Antibody variants against the PRC barrel domain of RimM

The starting design is an antibody Fv modelled against the PRC barrel domain of ribosome maturation factor RimM from Nostoc sp. All structures and binding effects described here come from computer prediction, not from measurement.

Target sequence: GEDEYHVVDLIGMEVFLQASGDLVGAVVDVIPAGNDLLEVSLHEPVTSDKKPKTVLIPFVKAIAPVVDLQTRRIEITPPPGL

Starting design: VH: QVQLQESGPGLVKPSETLSLTCTVSGFSLSAYALHWVRQAPGKGLEWLGVIFTFIGTNYNTPFTSRLTISVDTSKNQFSLKLSSVTAADTAVYYCARSEKDAFDHWGQGTLVTVSS VL: EIVLTQSPDFQSVTPKEKVTITCRASQSVNKYLHWYQQKPDQSPKLLIKHATTLESGIPSRFSGSGSGTDFTLTINSLEAEDAATYYCQQGYSLPSTFGQGTKLEIK

The predicted pose of the binder on its target:
């Protein structure tokens, strides 16, 4: 459906702030937890002697209003009231 | 219209915590990445870290154990705390906003001196 | 981290001359390379974003070129007010990094 995406299509998509266009990072996993959560690796070079820095972003339209599979881009915006 | 302004003490004693606040206006700070950058006297620019207000923070590697960046959206402010300071932390500290990963607006900068 | 190396460190130039400053990245930053001007006792000022895009309000004598690892800031017909230190910055990868700076003096 319109709101349904396969996990394989989301992995590797780049995540941007909608207002500023800043790159936040890339999707490395999708975690089921009531609503799905995008696990996003913050954009950094990982020469990695440390745990990768990731954040969890709720995959709902209020927070991720744009998902563009052609350009491989997700846009996110602050939750209402923030 | 977009403005950022640093405030805080200009003198900090060694081993204490450096604390600065950036007050913003003309934009929703929750919608933008917010950065701290510093410049030691006569030296170049050093990025300290970023806060994505509803997402998280990322700090430059030498500062991960000492640096905290936080935000107060109700006051239109974000803040820097740098613990256990030494003379090497003497610098002009800038807050900045980014747009498409470029720092498009900067505060005026504030000199913080760590007196030994 | 991505190291940015600027060249030259310092240049003394005559007004109206063309000036070229280079920035070389230790690995690709795609087009996420930005240029700033900093005058004494002032905060940095964004000149060029994304390698080639002139920021609003910046005179057209400034231009940028390059992608990947090799980037150039060009000042056509230098003016006295252009005496400043110039920095490149990459926003492709965290930690964000700056070049060491290029100081321009005007004779």
């Amino acid at each position: 459906g319109e709101d349904e995406y396969h996990v394989v299509d989301l992995i590797g998509m780049e995540v941007f702030l909608q207002a500023s266009g800043d790159l936040v990072g890339a999707v490395v996993d999708v975690i089921p937890a009531g609503n799905d959560l995008l696990e996003v690796s913050l954009h950094e070079p990982v020469t990695s002697d440390k745990k990768p820095k990731t954040v969890l972003i709720p995959f709902v339209k209020a927070i991720a209003p744009v998902v563009d599979l052609q350009t491989r881009r997700i846009e996110i915006t602050p939750p209402p009231g923030l | 219209q977009v403005q950022l302004q640093e405030s805080g003490p200009g003198l900090v004693k060694p081993s204490e915590t450096l604390s600065l606040t950036c007050t913003v206006s003309g934009f929703s700070l929750s919608a933008y990445a917010l950065h701290w950058v510093r410049q030691a006297p006569g030296k170049g620019l050093e990025w300290l870290g970023v806060i994505f207000t509803f997402i998280g923070t990322n700090y430059n590697t030498p500062f991960t154990s000492r640096l905290t960046i936080s935000v107060d959206t109700s006051k239109n402010q974000f803040s820097l705390k740098l613990s256990s300071v030494t003379a090497a932390d003497t610098a002009v500290y800038y807050c900045a906003r980014s747009e498409k990963d470029a720092f498009d607006h900067w505060g005026q900068g504030t000199l913080v001196t760590v007196s030994s | 981290e991505i190291v940015l190396t600027q060249s030259p460190d310092f240049q003394s130039v005559t007004p109206k001359e063309k000036v070229t400053i280079t920035c070389r990245a230790s690995q690709s930053v795609n087009k996420y390379l930005h240029w700033y001007q900093q005058k004494p006792d002032q905060s940095p000022k964004l000149l060029i974003k994304h390698a080639t895009t002139l920021e609003s309000g910046i005179p057209s004598r400034f231009s940028g070129s390059g992608s990947g690892t090799d980037f150039t800031l060009t000042i056509n017909s230098l003016e006295a007010e252009d005496a400043a230190t110039y920095y490149c910055q990459q926003g492709y990868s965290l930690p964000s990094t700056f070049g060491q700076g290029t100081k321009l003096e005007i004779k």

Numbering is sequential along each chain, not by an antibody scheme. Binder residues are marked heavy or light, and all others belong to the target.

Heavy Phe52, Phe54 and Ile55 cover a largely hydrophobic target patch that includes Leu17, Val24, Val55, Ile76 and Pro78. Heavy CDR3 follows the loop from Ser20 to Leu23, with heavy Ser98 hydrogen bonding to Asp22. Light CDR3 meets His43 and Pro45.

What do light S93A and L94R do, where the serine rests on Pro45 and the leucine shares a backbone hydrogen bond with His43? The predicted effect is positive, and both are kept. Light Ala93 touches Glu44 and Pro45, while light Arg94 adds hydrogen bonds to the backbone of Leu23 and Val24. Arginine's long reach toward backbone carbonyls may help, though neither substitution is tested alone.

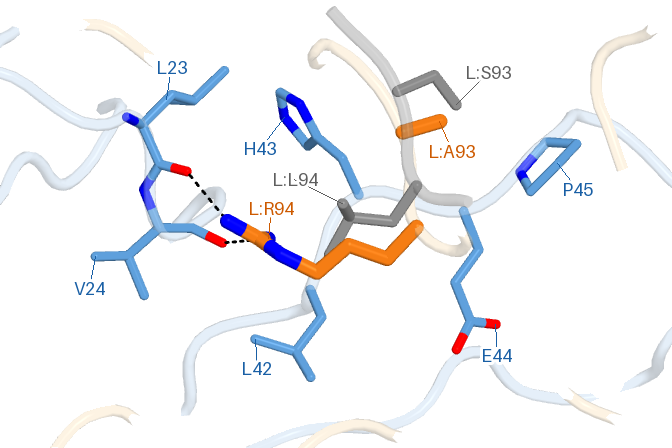
Light L94R and S93A near Leu23, Val24, His43 and Pro45, with old side chains gray, new ones orange and target residues blue. Dashes in these pictures mark polar contacts in a single prediction; some don't hold up in repeat predictions, and the text doesn't count them.

What about heavy F54G and D101Q, replacing a ring that covers Leu17 and Ile76 through Pro79, and an aspartate close to Asp22? The variant ranks level with the best design so far and is not kept. Heavy Gly54 gives up the ring's packing, while heavy Gln101 still bonds to the Leu23 backbone. Relief of charge repulsion may offset the lost contacts.

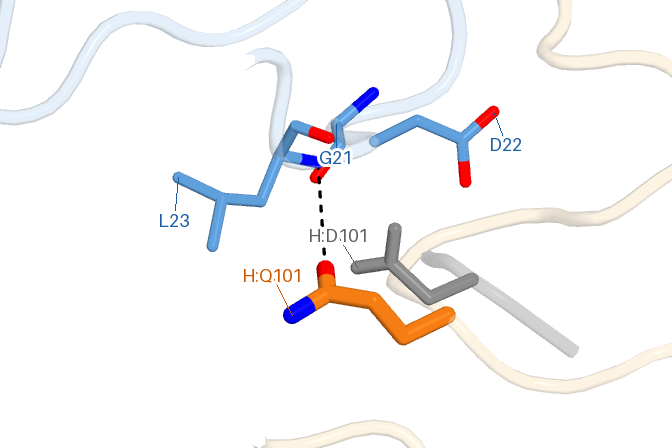
Heavy D101Q beside Gly21, Asp22 and Leu23.

How do heavy N58Q and S98N fare, given that the asparagine touches Leu42 and the serine bonds to Asp22? They bring a large predicted loss. Heavy Gln58 gains a bond to the Leu42 backbone and heavy Asn98 presses against Asp22, but neighboring contacts with Ser20 and Gly21 disappear. A larger residue at heavy 98 may crowd this loop.

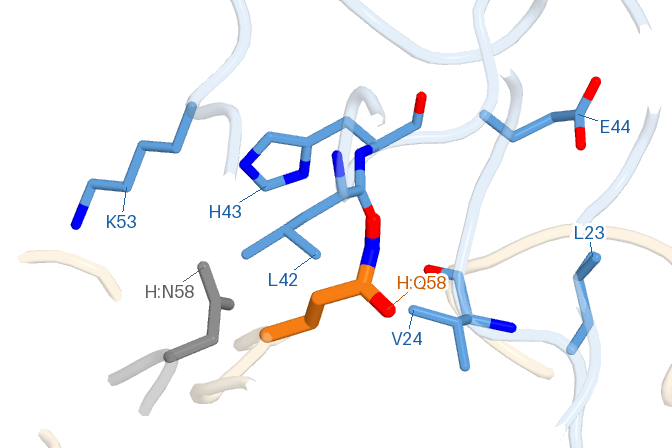
Heavy N58Q near Leu42, His43 and Lys53.

What follows from heavy A31L, F54W, K100R and D101N? The alanine touches Pro78, the phenylalanine covers the hydrophobic patch, and the lysine and aspartate line the Asp22 loop. This variant scores above the best design so far, and all four substitutions are carried forward. Heavy Leu31 adds Ala19, heavy Trp54 trades Leu17 for Ile63 and Leu82, and heavy Arg100 keeps the same backbone bonds. Heavy Asn101 holds Leu23 without placing a negative charge beside Asp22. Fuller packing and less repulsion are plausible causes, but their shares cannot be separated.

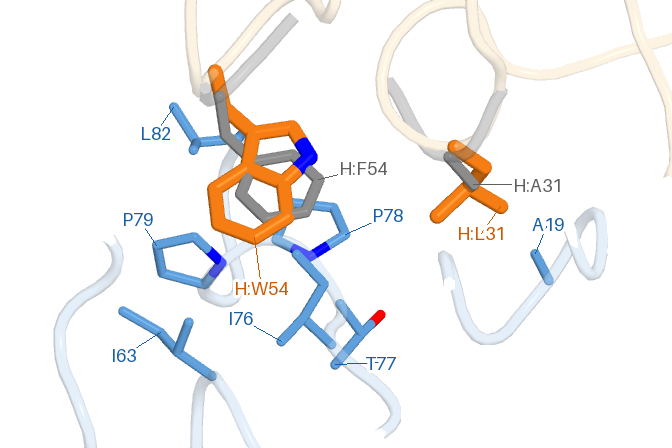
Heavy F54W and A31L among Ala19, Ile63, Pro78 and Leu82.

Where do heavy E99K and N101F with light Q27W and Y32V rank? Heavy Glu99 touches Ser20, heavy Asn101 and light Tyr32 meet Leu23, and light Gln27 grazes Pro45. They rank worse. Neither new light residue holds a target contact, and heavy Phe101 lacks the bond to the Leu23 backbone. A looser hold on Leu23 is a likely cause.

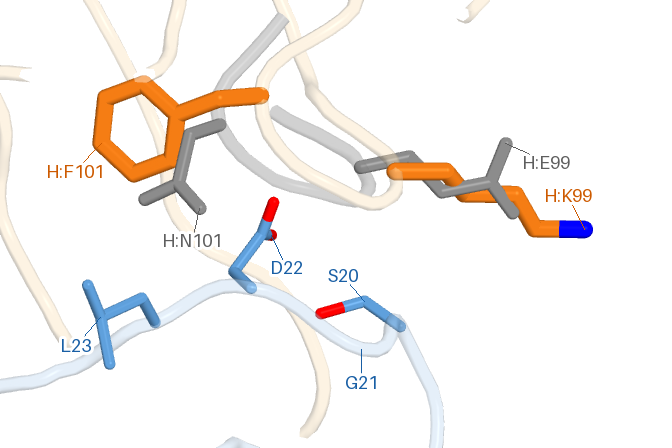
Heavy N101F and E99K along Ser20 to Leu23.

What happens with heavy S30M and light Y92H, where the serine bonds to the Leu82 backbone and the tyrosine lies against Leu23 and His43? The prediction hardly moves, and neither is kept. Heavy Met30 swaps the hydrogen bond for packing against Leu82. Light His92 only brushes Leu23, but heavy Asn58 picks up His43, which may compensate.

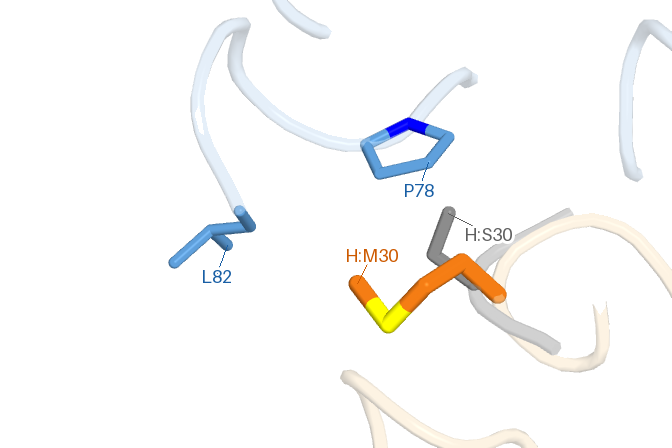
Heavy S30M beside Pro78 and Leu82.

What if heavy L31A and N101G trim the side chains on Ala19 and Pro78, and on Asp22 and Leu23? The result is roughly a tie, so the design stays as it is. Heavy Ala31 makes only glancing contacts, and heavy Gly101 has just a backbone bond to Asp22. Heavy Tyr32 and Ala33 now touch Ala19 and Asp22, perhaps filling in.

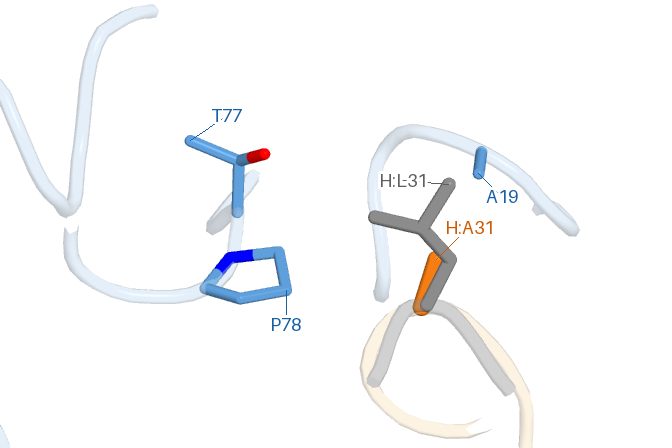
Heavy L31A near Ala19, Thr77 and Pro78.

How does heavy L31A fare alongside heavy S30E, when both old residues touch Pro78, the leucine also meeting Ala19 and the serine Leu82? The predicted effect is neutral, and the pair is set aside. Both new residues still reach Pro78, heavy Glu30 rests on Leu82 without the hydrogen bond, and heavy Tyr32 takes over Ala19. This edge seems tolerant.

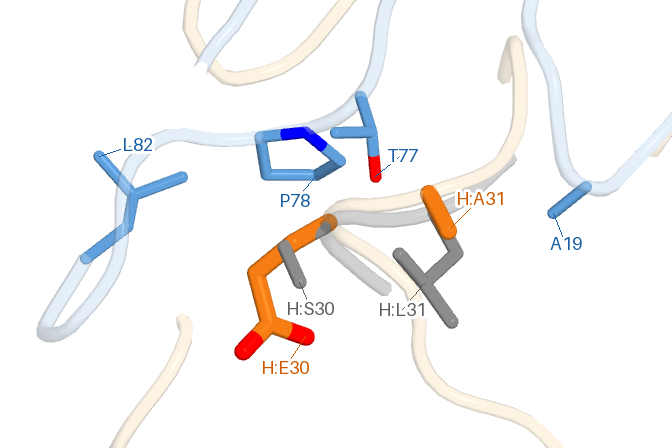
Heavy L31A and S30E near Ala19, Pro78 and Leu82.

And if heavy L31A, at Ala19 and Pro78, is paired with heavy N58I, at Leu42? The variant scores about even and is not adopted. Heavy Ala31 retains Pro78, and heavy Ile58 touches Leu42 as the asparagine does, suggesting that this contact needs no polar group.

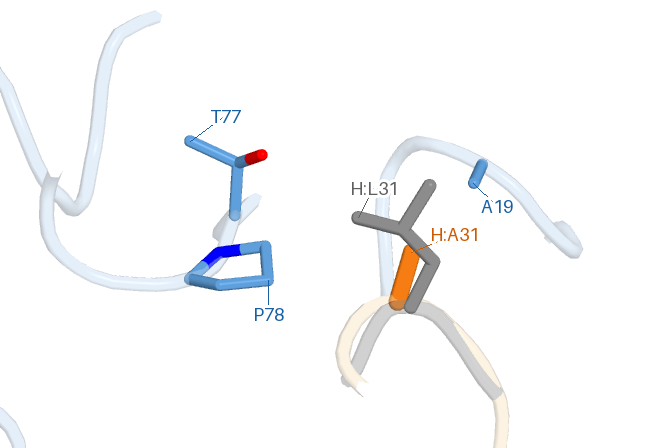
Heavy L31A with Ala19, Thr77 and Pro78.

What comes of heavy L31F, W54L, I55V and R100H? The first three old residues span the patch from Ala19 and Pro78 to Val55 and Ile57, and the arginine's backbone bonds to Ser20 and Asp22. There is no clear predicted change, and none is kept. Heavy Phe31, Leu54 and Val55 still cover much of the patch, and heavy His100 repeats the backbone bonds. Several hydrophobic shapes apparently fit.

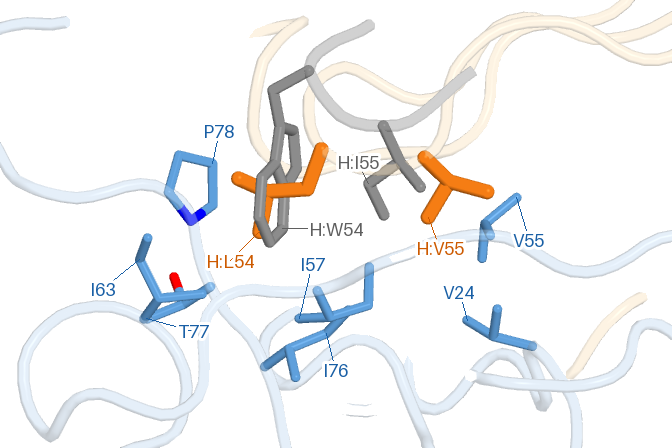
Heavy W54L and I55V against the target's Val24, Val55, Ile63 and Ile76.

What is the effect of heavy S98Y and N101H with light Q27M and A93N? The old heavy residues bond to Asp22 and Leu23, while the light ones skim Pro45 and His43. The variant comes out far behind in the prediction. The binder shifts, heavy Tyr98 meets Asp22 without a hydrogen bond, and heavy His101 moves to Phe16, Ser20 and Gly21. The new light residues make little or no contact. Bulk at heavy 98 is again a suspect, though not isolated.

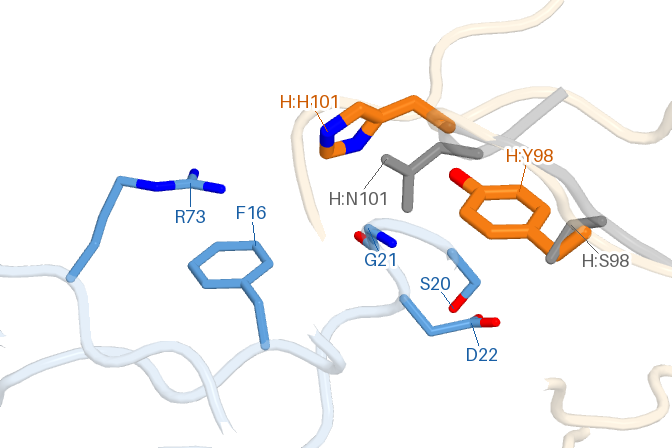
Heavy N101H and S98Y near Phe16, Ser20, Gly21 and Asp22, with the old binder laid onto the new pose.

How do heavy N101Q and light R94L compare, when both old side chains bond to the Leu23 backbone and the arginine also reaches Val24? They score below the best design so far. Heavy Gln101 has only a backbone bond to Asp22, and light Leu94 leans on His43. Losing both bonds to Leu23 at once may be the cost.

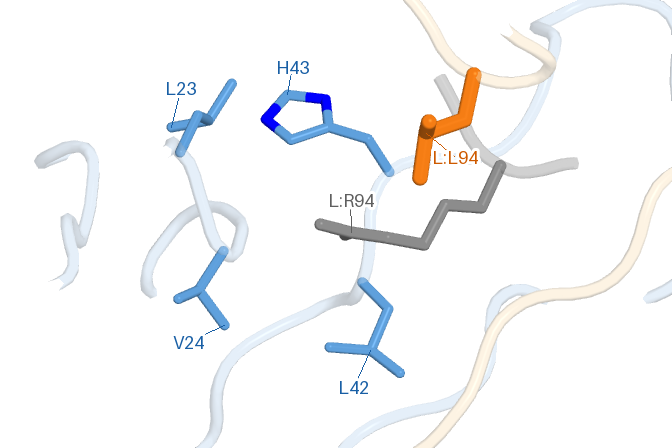
Light R94L near Leu23, Val24, Leu42 and His43.

What about heavy L31H, Y32L and R100H with light Y92T? The old heavy residues contact Ala19 through Asp22 and Pro78, and the light tyrosine touches Leu23 and His43. The predicted effect is negative. The heavy replacements keep their contacts, but light Thr92 loses His43, and heavy Asn101 no longer packs against Asp22 and Leu23. Thinner packing there may outweigh several new hydrogen bonds.

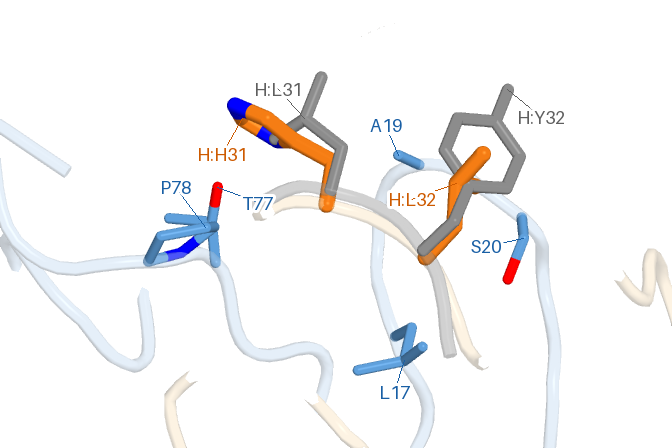
Heavy L31H and Y32L near Ala19, Ser20 and Pro78.

What do heavy L29M and light E55Q do, at positions with no lasting target contact? They give a slight predicted gain, and both are kept. Neither new residue engages the target. Light Arg94 adds a bond to the Leu42 backbone, but the contacts offer no direct explanation.

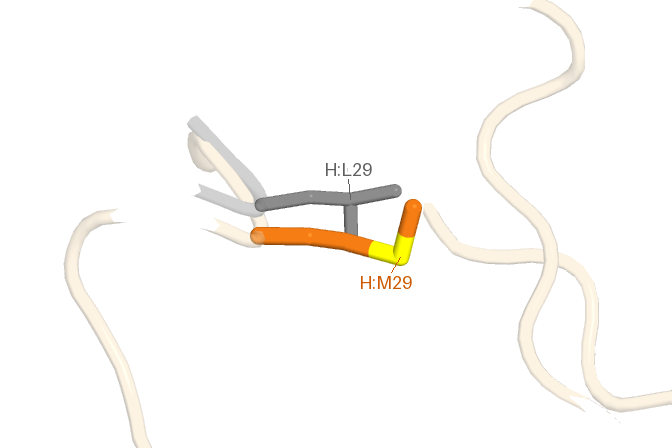
Heavy L29M, with no target residue close enough to draw.

How do heavy N58V and light R94L fare, where the asparagine touches Leu42 and the arginine bonds to the backbone of Leu23, Val24 and Leu42? They rank about the same and are not kept. Heavy Val58 makes only faint contacts, while light Leu94 lies on Leu42 and forms a backbone bond with His43. The arginine seems replaceable here, perhaps because heavy Asn101 still holds Leu23.

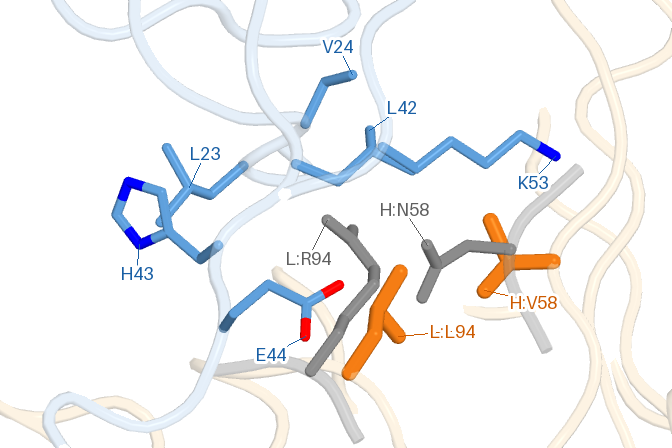
Light R94L and heavy N58V near Leu23, Leu42, His43 and Lys53.

The best design overall carries heavy L29M, A31L, F54W, K100R and D101N with light E55Q, S93A and L94R. It ranks far better than the start, and its interface is predicted with confidence.

Final design: VH: QVQLQESGPGLVKPSETLSLTCTVSGFSMSLYALHWVRQAPGKGLEWLGVIFTWIGTNYNTPFTSRLTISVDTSKNQFSLKLSSVTAADTAVYYCARSERNAFDHWGQGTLVTVSS VL: EIVLTQSPDFQSVTPKEKVTITCRASQSVNKYLHWYQQKPDQSPKLLIKHATTLQSGIPSRFSGSGSGTDFTLTINSLEAEDAATYYCQQGYARPSTFGQGTKLEIK

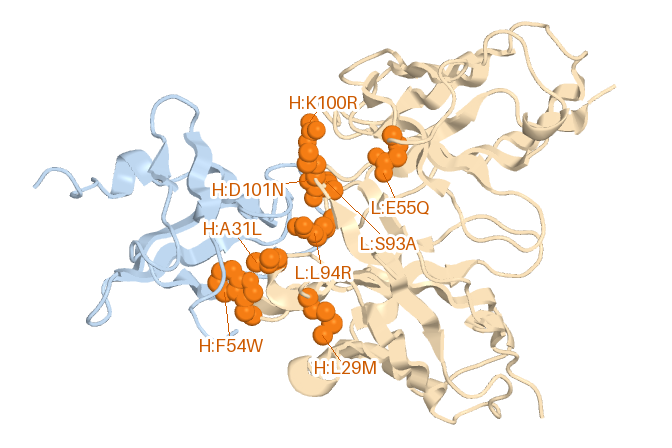
The whole final complex, with the target pale blue, the binder pale orange and side chains that differ from the start as orange spheres.

What does this target want from a binder? Along Ser20 to Leu23, the predictions favor a small hydrogen bond donor, serine, at heavy 98, and a compact, uncharged residue such as asparagine at heavy 101. Heavy 100 bonds mainly through its backbone and accepts several side chains. Around Leu23, the favored set is light Tyr32 and Tyr92 for packing and light Arg94 for reaching the target backbone, although leucine can stand in for the arginine in some company.

Over the hydrophobic patch, the best ranked design places aromatic rings at heavy 52 and 54 and aliphatic side chains at heavy 31 and 55. Size appears flexible at heavy 31, 54 and 55, and heavy 30 and 58 tolerate different chemistries. Because substitutions always come in groups, these preferences remain inferences. The predictions chiefly argue against enlarging heavy 98, which features in both large losses, and against stripping several contacts from Leu23 at once. More tentatively, they disfavor a negative charge beside Asp22.